# Reshaping a minibinder for a Thalassolituus FMN-binding protein

A tryptophan stands on a strand of the target, an FMN-binding protein from Thalassolituus, beside a nonpolar patch with charged residues at its rim. A 75-residue minibinder meets this site with its first and third helices. Nothing here is measured: every structure and every effect on binding is a model's prediction.

Target sequence: MSSNVKTLWLQAEQKQEAQRVANIELRQARIKYWQAGDTCLWILSDIGKERPITFAVVTRAQKIERMEVMVFREARGDEIRLPAYTAQFVDQTLTDDGELSRHVDGISGATYSVRTMKRIARLALLLDRWITPNNASTVVGAE

Starting binder: EKEKEKAQKELAKLLKILYDVFGPPGPSAKAEKALSKVVKKLAKASAEQSEDTIEDRFDKLFEAFDAYMKLEKAQ

Backbone model:
Amino acid sequence: MSSNVKTLWLQAEQKQEAQRVANIELRQARIKYWQAGDTCLWILSDIGKERPITFAVVTRAQKIERMEVMVFREARGDEIRLPAYTAQFVDQTLTDDGELSRHVDGISGATYSVRTMKRIARLALLLDRWITPNNASTVVGAE
Amino acid sequence: EKEKEKAQKELAKLLKILYDVFGPPGPSAKAEKALSKVVKKLAKASAEQSEDTIEDRFDKLFEAFDAYMKLEKAQ
């Protein structure tokens, strides 16, 4: 019986790369995701201003297909959930320098939320890279 | 309370994303009904059990979705 629910077991090198590239500290030992073909759904969280923001990110072949705010826990900064804003993350890729491939507009009064969303976008693209066979040199022990 | 209602909305949003991205055009009435019940059950458990996070409930919804998509393909 095969399952589309997958687990990525994190290595020390991957945690170091997440801090360097996405500026996110990964404290868990593993990340669960849902995968069919080369499309993955990731549920990822990081601190906004004071509390975590939880996102759903859909990646396919090292590109973001969709990004949504799932849980927002603060009184301000939730403008990042507007569809016109989340659309800017569609088709983002991660450059060789670890940056998002396209400009993302800021939001006055939601600086922490924007920063966190961009960090999570970079993390999701990095996770997709780690599970992609073409980038085996960056994924130690994943298989 | 209001925590159950919030969790139900969050779980329903995840289910919609799963169907939009991975599901067939339009869910079957049978699978939709079954998964709607799972969402309500997970929302209730989240409100009553403070140990499990909404993220733990999201993981459980992944498993339920996987099971029901297999059933739809095996028709």
């Amino acid at each position: 019986m095969s399952s589309n629910v997958k687990t990525l077991w994190l290595q020390a090198e991957q945690k170091q790369e997440a801090q360097r590239v996405a500026n996110i500290e990964l404290r868990q030992a593993r990340i669960k995701y849902w995968q069919a073909g080369d499309t993955c759904l990731w549920i990822l969280s990081d601190i906004g201003k004071e509390r975590p923001i939880t996102f759903a990110v859909v990646t396919r072949a090292q590109k973001i297909e969709r990004m949504e705010v799932m849980v927002f826990r603060e009184a301000r900064g939730d403008e990042i959930r507007l569809p016109a804003y989340t659309a800017q993350f569609v088709d983002q890729t991660l450059t060789d320098d670890g940056e998002l491939s396209r400009h993302v507009d800021g939001i006055s009064g939601a600086t922490y939320s924007v920063r966190t969303m961009k960090r999570i976008a970079r993390l999701a693209l990095l996770l997709d890279r780690w599970i992609t066979p073409n980038n085996a040199s960056t994924v130690v022990g994943a298989e | 309370e209001k925590e159950k209602e919030k969790a139900q909305k969050e779980l329903a949003k995840l289910l919609k994303i799963l169907y939009d991205v991975f599901g067939p055009p339009g869910p079957s009435a049978k699978a939709e009904k079954a998964l709607s019940k799972v969402v309500k059950k997970l929302a209730k458990a989240s409100a009553e059990q403070s140990e499990d996070t909404i993220e733990d409930r999201f993981d459980k919804l992944f498993e339920a979705f996987d099971a029901y998509m297999k059933l739809e393909k095996a028709q």

Each step changes binder residues in the baseline, the best design up to that point.

## p.Glu10Tyr and p.Phe22Ile

In helix 1, Glu10 touches target Val71, and Phe22 covers target Trp34, Ala36, Thr39 and Leu41. Do these changes reduce predicted affinity?

No, they leave it about the same, and the baseline stays. Tyr10 adds target Met70 while Ile22 keeps only Trp34, so a gain may offset a loss.

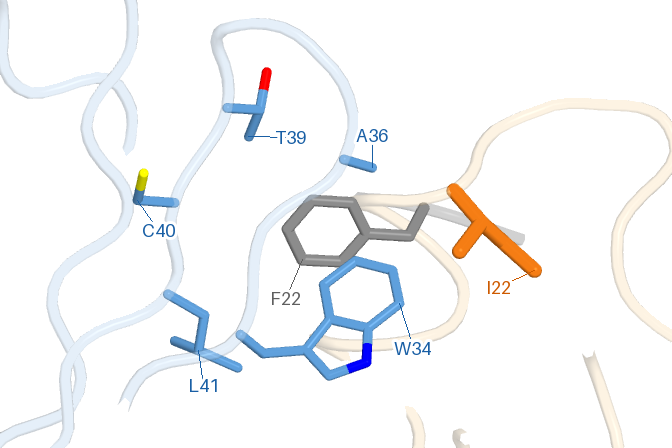
p.Phe22Ile by target Trp34, Ala36 and Leu41, with the old side chain gray, the new orange and the target's residues blue. In every panel, a dashed line is a polar contact in that particular model; only those that persist from model to model count as bonds in the text.

## p.Glu10Arg and p.Asp66Glu

Glu10 rests on target Val71, and Asp66 in helix 3 hydrogen-bonds to the target's Asn4 backbone. What is the verdict on this pair?

Roughly neutral, by prediction, so neither is kept. Both contacts survive, which may explain the tie, although Glu66 also bonds to target Ser3.

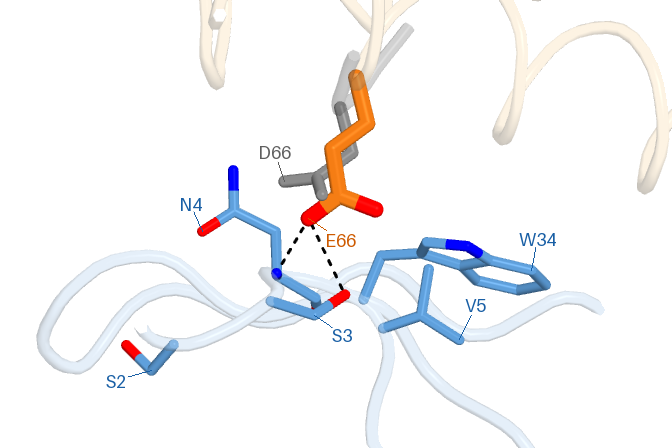
p.Asp66Glu beside target Ser3 and Asn4.

## p.Glu1Asp and p.Gln49Asn

Both positions lie in loops with no steady target contact. Does shortening these side chains help, hurt or do neither?

It helps predicted binding, and both changes enter the baseline. Neither new residue settles on the target. Binder Lys70 now touches target Met1, but the contacts offer no clear explanation.

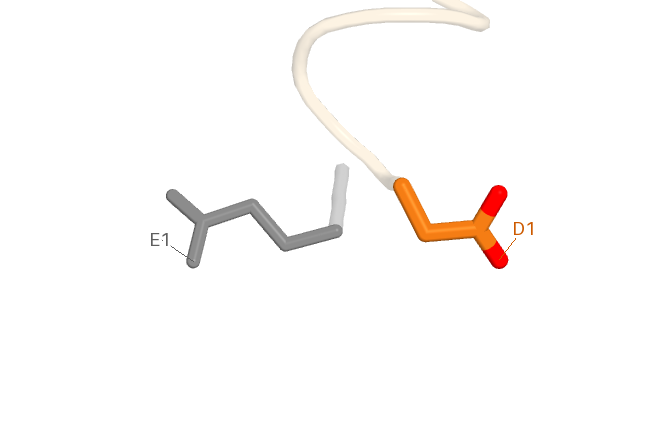
p.Glu1Asp, with no target residue near enough to draw.

## p.Phe58Asp and p.Phe65Trp

In helix 3, Phe58 lies against target Ile43 and Met70, and Phe65 against target Trp34. Could these changes cost the binder some grip?

Yes, the predicted grip loosens greatly. Trp65 still meets Trp34, but Asp58 only grazes target Ile43 and Thr54. A small, charged group probably covers this nonpolar patch poorly.

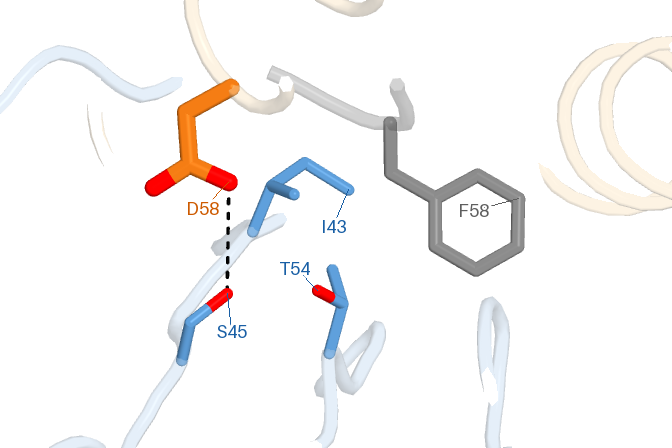
p.Phe58Asp near target Ile43, Ser45 and Thr54, with the old binder laid onto the new pose.

## p.Glu63Phe and p.Asp66Val

Glu63 in helix 3 brushes target Val5 and Lys32, while Asp66 hydrogen-bonds to the target's Ser3 and Asn4 backbone. Where does this variant stand?

Behind the baseline in predicted binding. Phe63 finds no lasting partner, and Val66 leans on target Trp34. Losing the aspartate's hydrogen bonds may contribute.

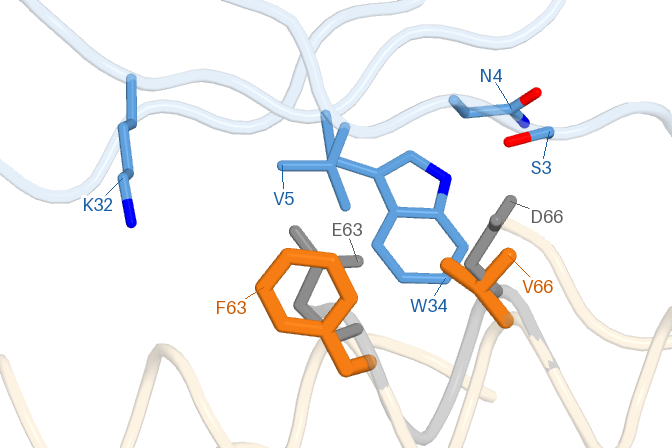
p.Asp66Val and p.Glu63Phe among target Ser3, Asn4, Lys32 and Trp34.

## p.Glu10Phe and p.Leu14Tyr

Along helix 1, Glu10 meets target Val71 and Leu14 meets target Ile43. How does binding shift, if at all, with two rings here?

It shifts far downward in the model. Phe10 adds target Met70 and Tyr14 adds target Leu41, but binder Phe62 loses Ile43. The bulky tyrosine may be crowding it out.

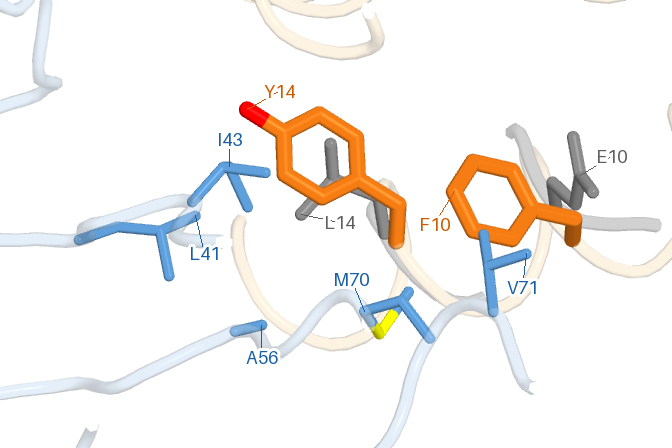
p.Leu14Tyr and p.Glu10Phe over target Leu41, Ile43, Met70 and Val71.

## p.Ile17Asn and p.Glu55Asp

Ile17 in helix 1 sits on target Leu41 and Glu68, and Glu55 in helix 3 hydrogen-bonds to target Ser45. Do these changes reduce affinity?

Yes, predicted affinity falls sharply. The model cannot place the binder reliably, so its new contacts are unknown. A polar asparagine may be a poor neighbor for Leu41.

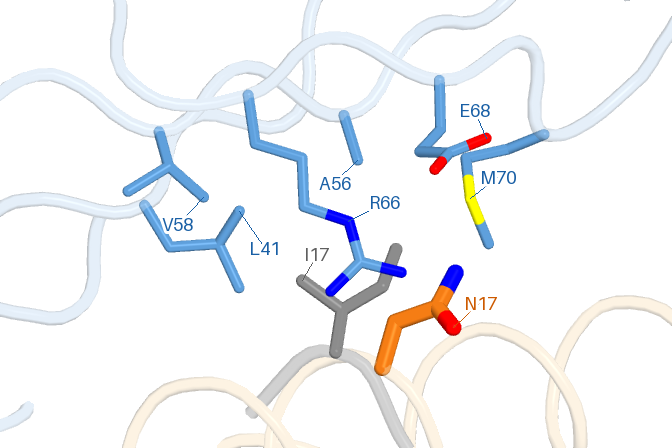
p.Ile17Asn near target Leu41, Val58 and Glu68, with the variant laid onto the earlier design's pose.

## p.Leu14Phe and p.Phe58Ser

Leu14 and Phe58 share target Ile43, and Phe58 also covers target Met70. The verdict on moving the ring?

Detrimental to predicted binding. Phe14 reaches both target residues, while Ser58 keeps only Ile43. A ring on helix 1 apparently cannot stand in for the one on helix 3.

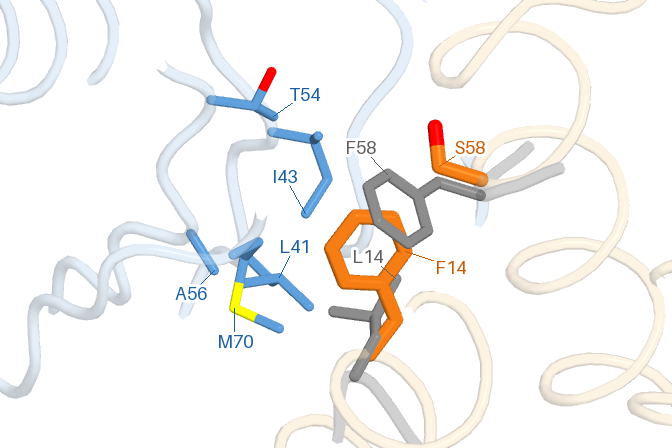
p.Leu14Phe and p.Phe58Ser around target Ile43 and Met70.

## p.Glu63Trp and p.Phe65Leu

Glu63 skims target Val5 and Lys32, and Phe65 rests on target Trp34. Is this pair helpful, harmful or neutral?

Very harmful, by prediction, and no dependable pose emerges to show why. Added bulk at 63 or the lost ring at 65 could be responsible.

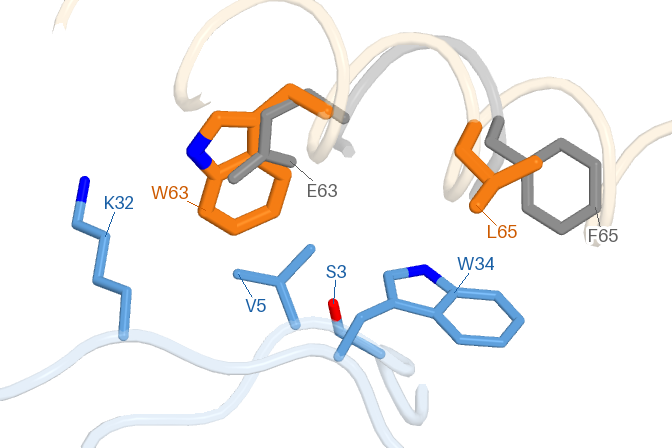
p.Glu63Trp and p.Phe65Leu with target Val5, Lys32 and Trp34.

## p.Lys13Leu and p.Leu14Ala

Lys13 in helix 1 bonds to the target's Val69 backbone, touches its Met70 and lies near its like-charged Arg81. Leu14 meets target Ile43. Could the binder lose grip?

Yes, the modelled grip loosens. Leu13 retains only Met70, and Ala14 scarcely reaches target Leu41 and Met70. The lost hydrogen bond and thinner packing may both count.

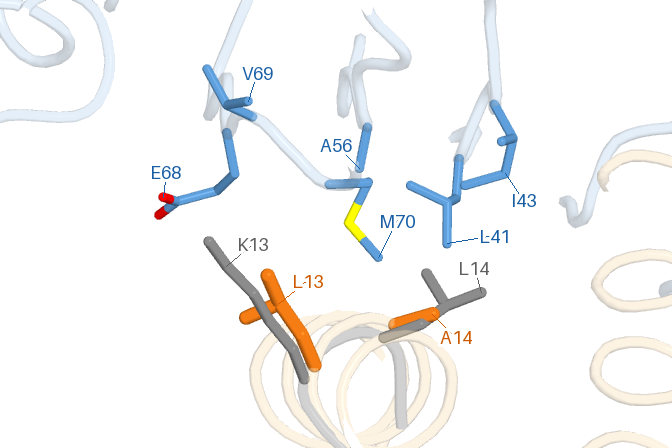
p.Lys13Leu and p.Leu14Ala facing target Ile43, Val69 and Met70.

## p.Leu14Phe and p.Leu18Tyr

Leu14 touches target Ile43, and Leu18, one turn along, touches target Trp34 and Leu41. Where does enlarging both leave the design?

Far behind the baseline in computed binding. Phe14 spans all three target residues and Tyr18 bonds to target Asn4, yet binder Phe22 loses target Thr39 and binder Phe62 loses Leu41. The larger rings seem to disturb their neighbors' packing.

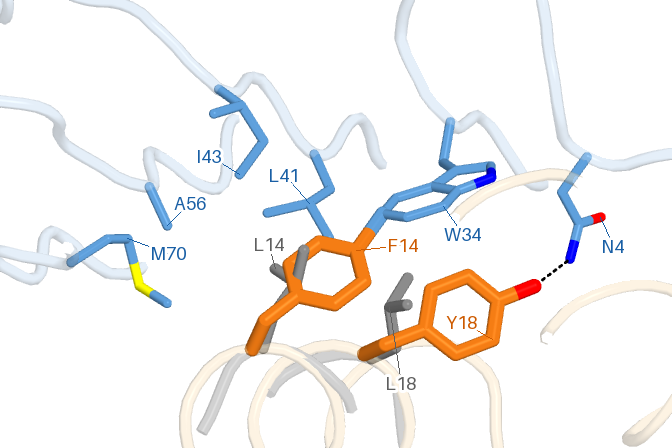
p.Leu14Phe and p.Leu18Tyr by target Asn4, Trp34, Leu41 and Ile43.

## p.Glu10Tyr and p.Glu63Asp

Glu10 lies on target Val71, while Glu63 makes only glancing contact with target Val5 and Lys32. Which way, if either, does binding shift?

Upward, the model predicts, and both changes join the baseline. Tyr10 stays on Val71, Asp63 forms a salt bridge with Lys32, and binder Phe62 gains a backbone hydrogen bond to target Trp34. The shorter acid may position its charge better, though neither change is tested alone.

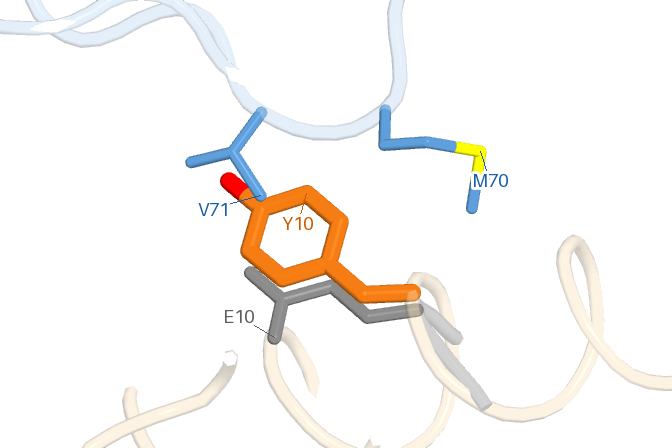
p.Glu10Tyr beside target Met70 and Val71.

## p.Phe62Tyr and p.Ala74Val

In helix 3, Phe62 nestles among target Tyr33, Trp34, Leu41 and Ile43, whereas Ala74 has no steady partner. Do these changes lower affinity?

Yes, predicted affinity drops steeply. Val74 remains free, while Tyr62 leaves Tyr33, adds target Val5 and Lys32, and bonds to the Leu41 backbone. That bond probably fails to repay the cost of burying a hydroxyl.

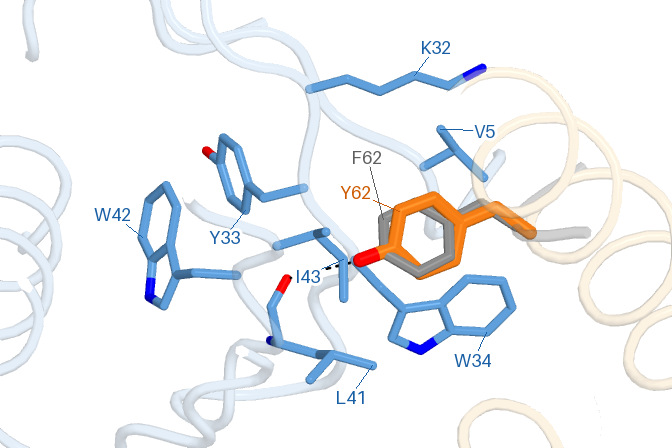
p.Phe62Tyr among target Lys32, Tyr33, Trp34, Leu41 and Ile43.

## p.Asp20Phe and p.Phe62Trp

Asp20 in helix 1 forms a salt bridge with target Arg66, and Phe62 contacts target Tyr33, Trp34, Leu41 and Ile43. What is the verdict here?

Strongly detrimental in the model. Phe20 trades the bridge for target Val58, Trp62 loses Trp34 and Leu41, and binder Phe22 sheds contacts too. Both the missing charge and an oversized ring are plausible causes.

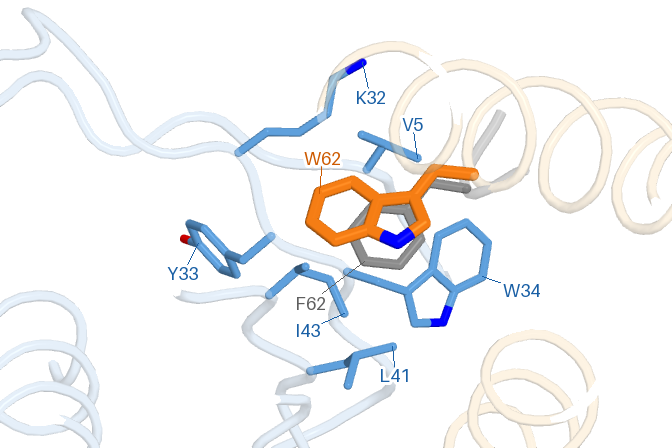
p.Phe62Trp with target Tyr33, Trp34, Leu41 and Ile43.

## p.Gln8Glu and p.Val21Thr

In helix 1, Gln8 makes no steady contact and Val21 touches target Val58. Do these changes help, hurt or make no difference?

They help predicted binding and are carried forward. Glu8 stays off the target, Thr21 keeps Val58, and binder Phe22 gains target Gln35. Threonine has valine's shape with more polarity, which may suit the rim, but the contacts explain little.

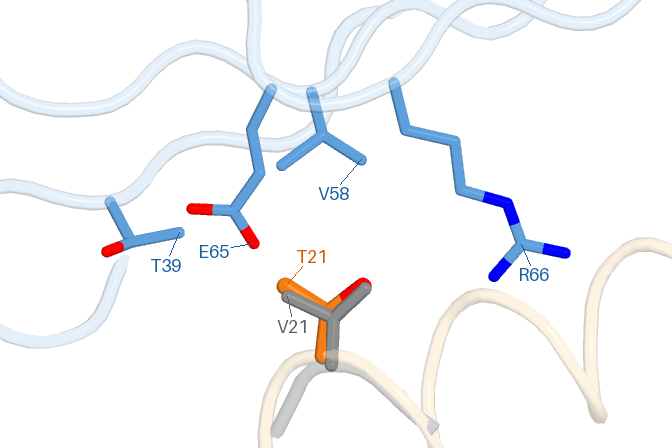
p.Val21Thr near target Thr39, Val58 and Arg66.

## p.Phe58Tyr and p.Phe62Met

Phe58 now covers target Ile43, Met70 and Val71, and Phe62 spans target Val5, Lys32 to Trp34, Leu41 and Ile43. Could replacing both cost some grip?

Yes, the expected grip loosens greatly. Tyr58 loses Val71, Met62 keeps only Lys32 and Trp34, and several helix 1 contacts vanish. Flexible methionine probably fills this space less well than a flat ring.

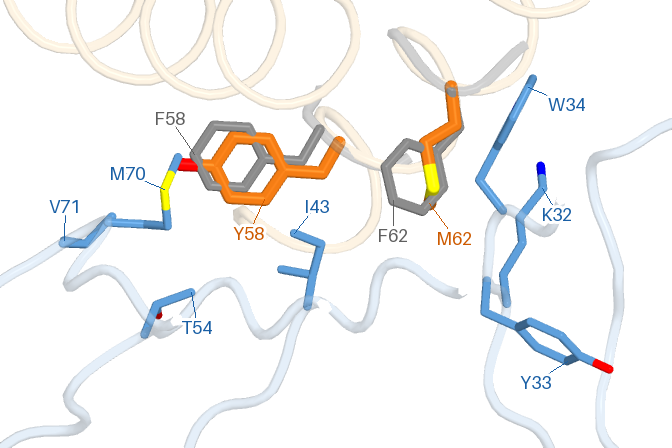
p.Phe62Met and p.Phe58Tyr across target Lys32, Trp34, Ile43 and Met70.

## p.Leu18Ile and p.Phe22Tyr

Both old residues touch target Trp34 and Leu41, and Phe22 also reaches target Gln35, Ala36, Thr39 and Cys40. How does this variant compare with the baseline?

It falls far behind in predicted binding. Each new residue keeps only Trp34, and binder Thr21 leaves target Val58. The altered branching and added hydroxyl may displace this end of helix 1.

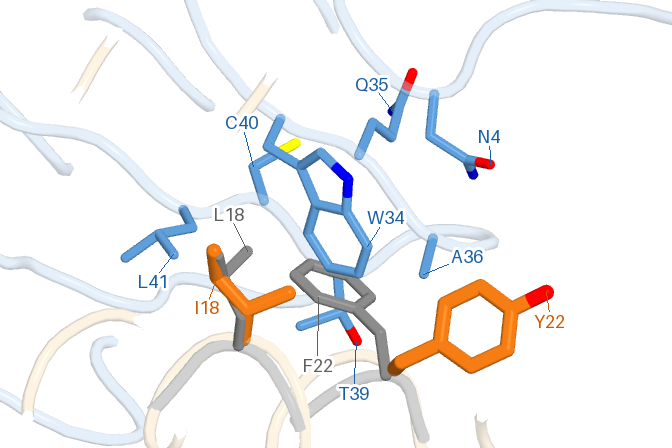
p.Phe22Tyr and p.Leu18Ile by target Trp34, Thr39 and Leu41.

## p.Phe22Tyr and p.Lys70Trp

Phe22 bridges the target strands bearing Trp34 and Leu41. Lys70 in helix 3 touches the target's Met1 and bonds to its Ser2 backbone. Does binding shift, and which way?

It shifts downward, by prediction. Tyr22 again holds only Trp34, and Trp70 touches Met1 and Ser2 without the bond. Ile22 lost similar contacts in a variant that tied, so the hydroxyl or the missing bond may matter more than lost coverage.

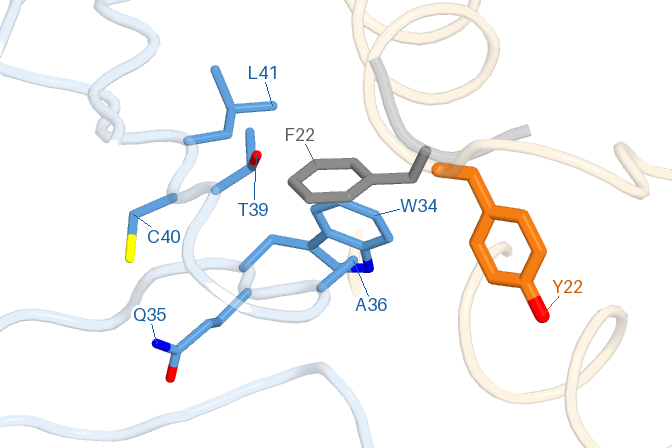
p.Phe22Tyr beside target Trp34, Ala36, Thr39 and Leu41.

## p.Phe58Tyr and p.Lys73Ala

Phe58 rests on target Ile43, Met70 and Val71, and Lys73, near the end of helix 3, on target Met1. Do these changes reduce affinity?

Yes, computed affinity falls a long way. Tyr58 keeps the same partners, while Ala73 leaves the target. Binder Asp59 loses a backbone hydrogen bond to target Lys32, and binder Met69 leaves target Trp34, suggesting that helix 3 sits less snugly.

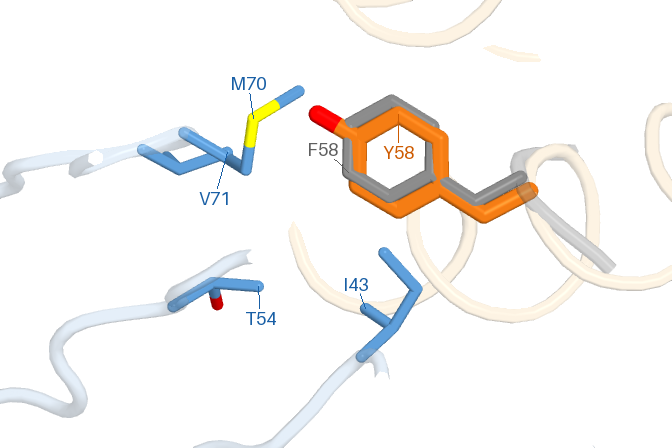
p.Phe58Tyr over target Ile43, Met70 and Val71.

## Which design comes out best?

The best carries p.Glu1Asp, p.Gln8Glu, p.Glu10Tyr, p.Val21Thr, p.Gln49Asn and p.Glu63Asp. It is predicted to bind far better than the starting binder, with a confidently modelled interface.

Final binder: DKEKEKAEKYLAKLLKILYDTFGPPGPSAKAEKALSKVVKKLAKASAENSEDTIEDRFDKLFDAFDAYMKLEKAQ

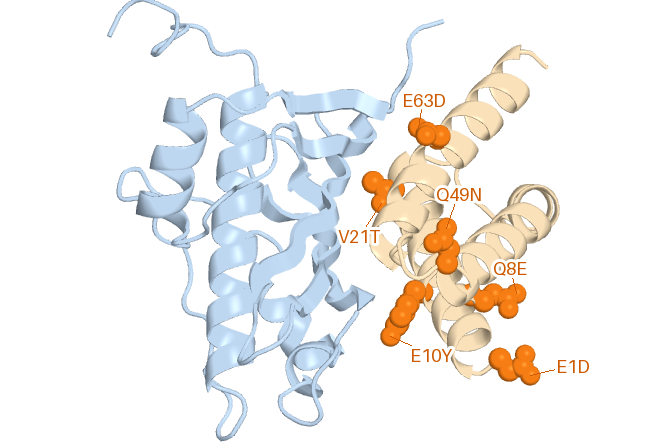
The final complex, with the target pale blue, the binder pale orange and side chains that differ from the start as orange spheres.

## What does this target want from a binder?

The predictions favor a closely fitted nonpolar center. Binder Phe58 and Phe62, supported by Leu14, Ile17, Leu18, Phe22 and Phe65, cover the target's Trp34, Leu41, Ile43 and Met70. Because every step pairs two changes, each position's share is an inference.

At the rim, the favored design pairs binder Lys13, Asp20, Glu55 and Asp63 with the opposite charges of target Glu68, Arg66, Arg73 and Lys32, respectively. Binder Asp66 and Lys70 hydrogen-bond to the target's N-terminal loop. Binder position 10 accepts varied side chains, including tyrosine, and position 21 accepts threonine.

The predictions disfavor larger rings or alanine at binder position 14, polar replacements at 17 and 58, tyrosine at 22, 58 or 62, and nonpolar swaps that remove the rim's polar bonds. They favor keeping the center intact and making mostly conservative changes around it.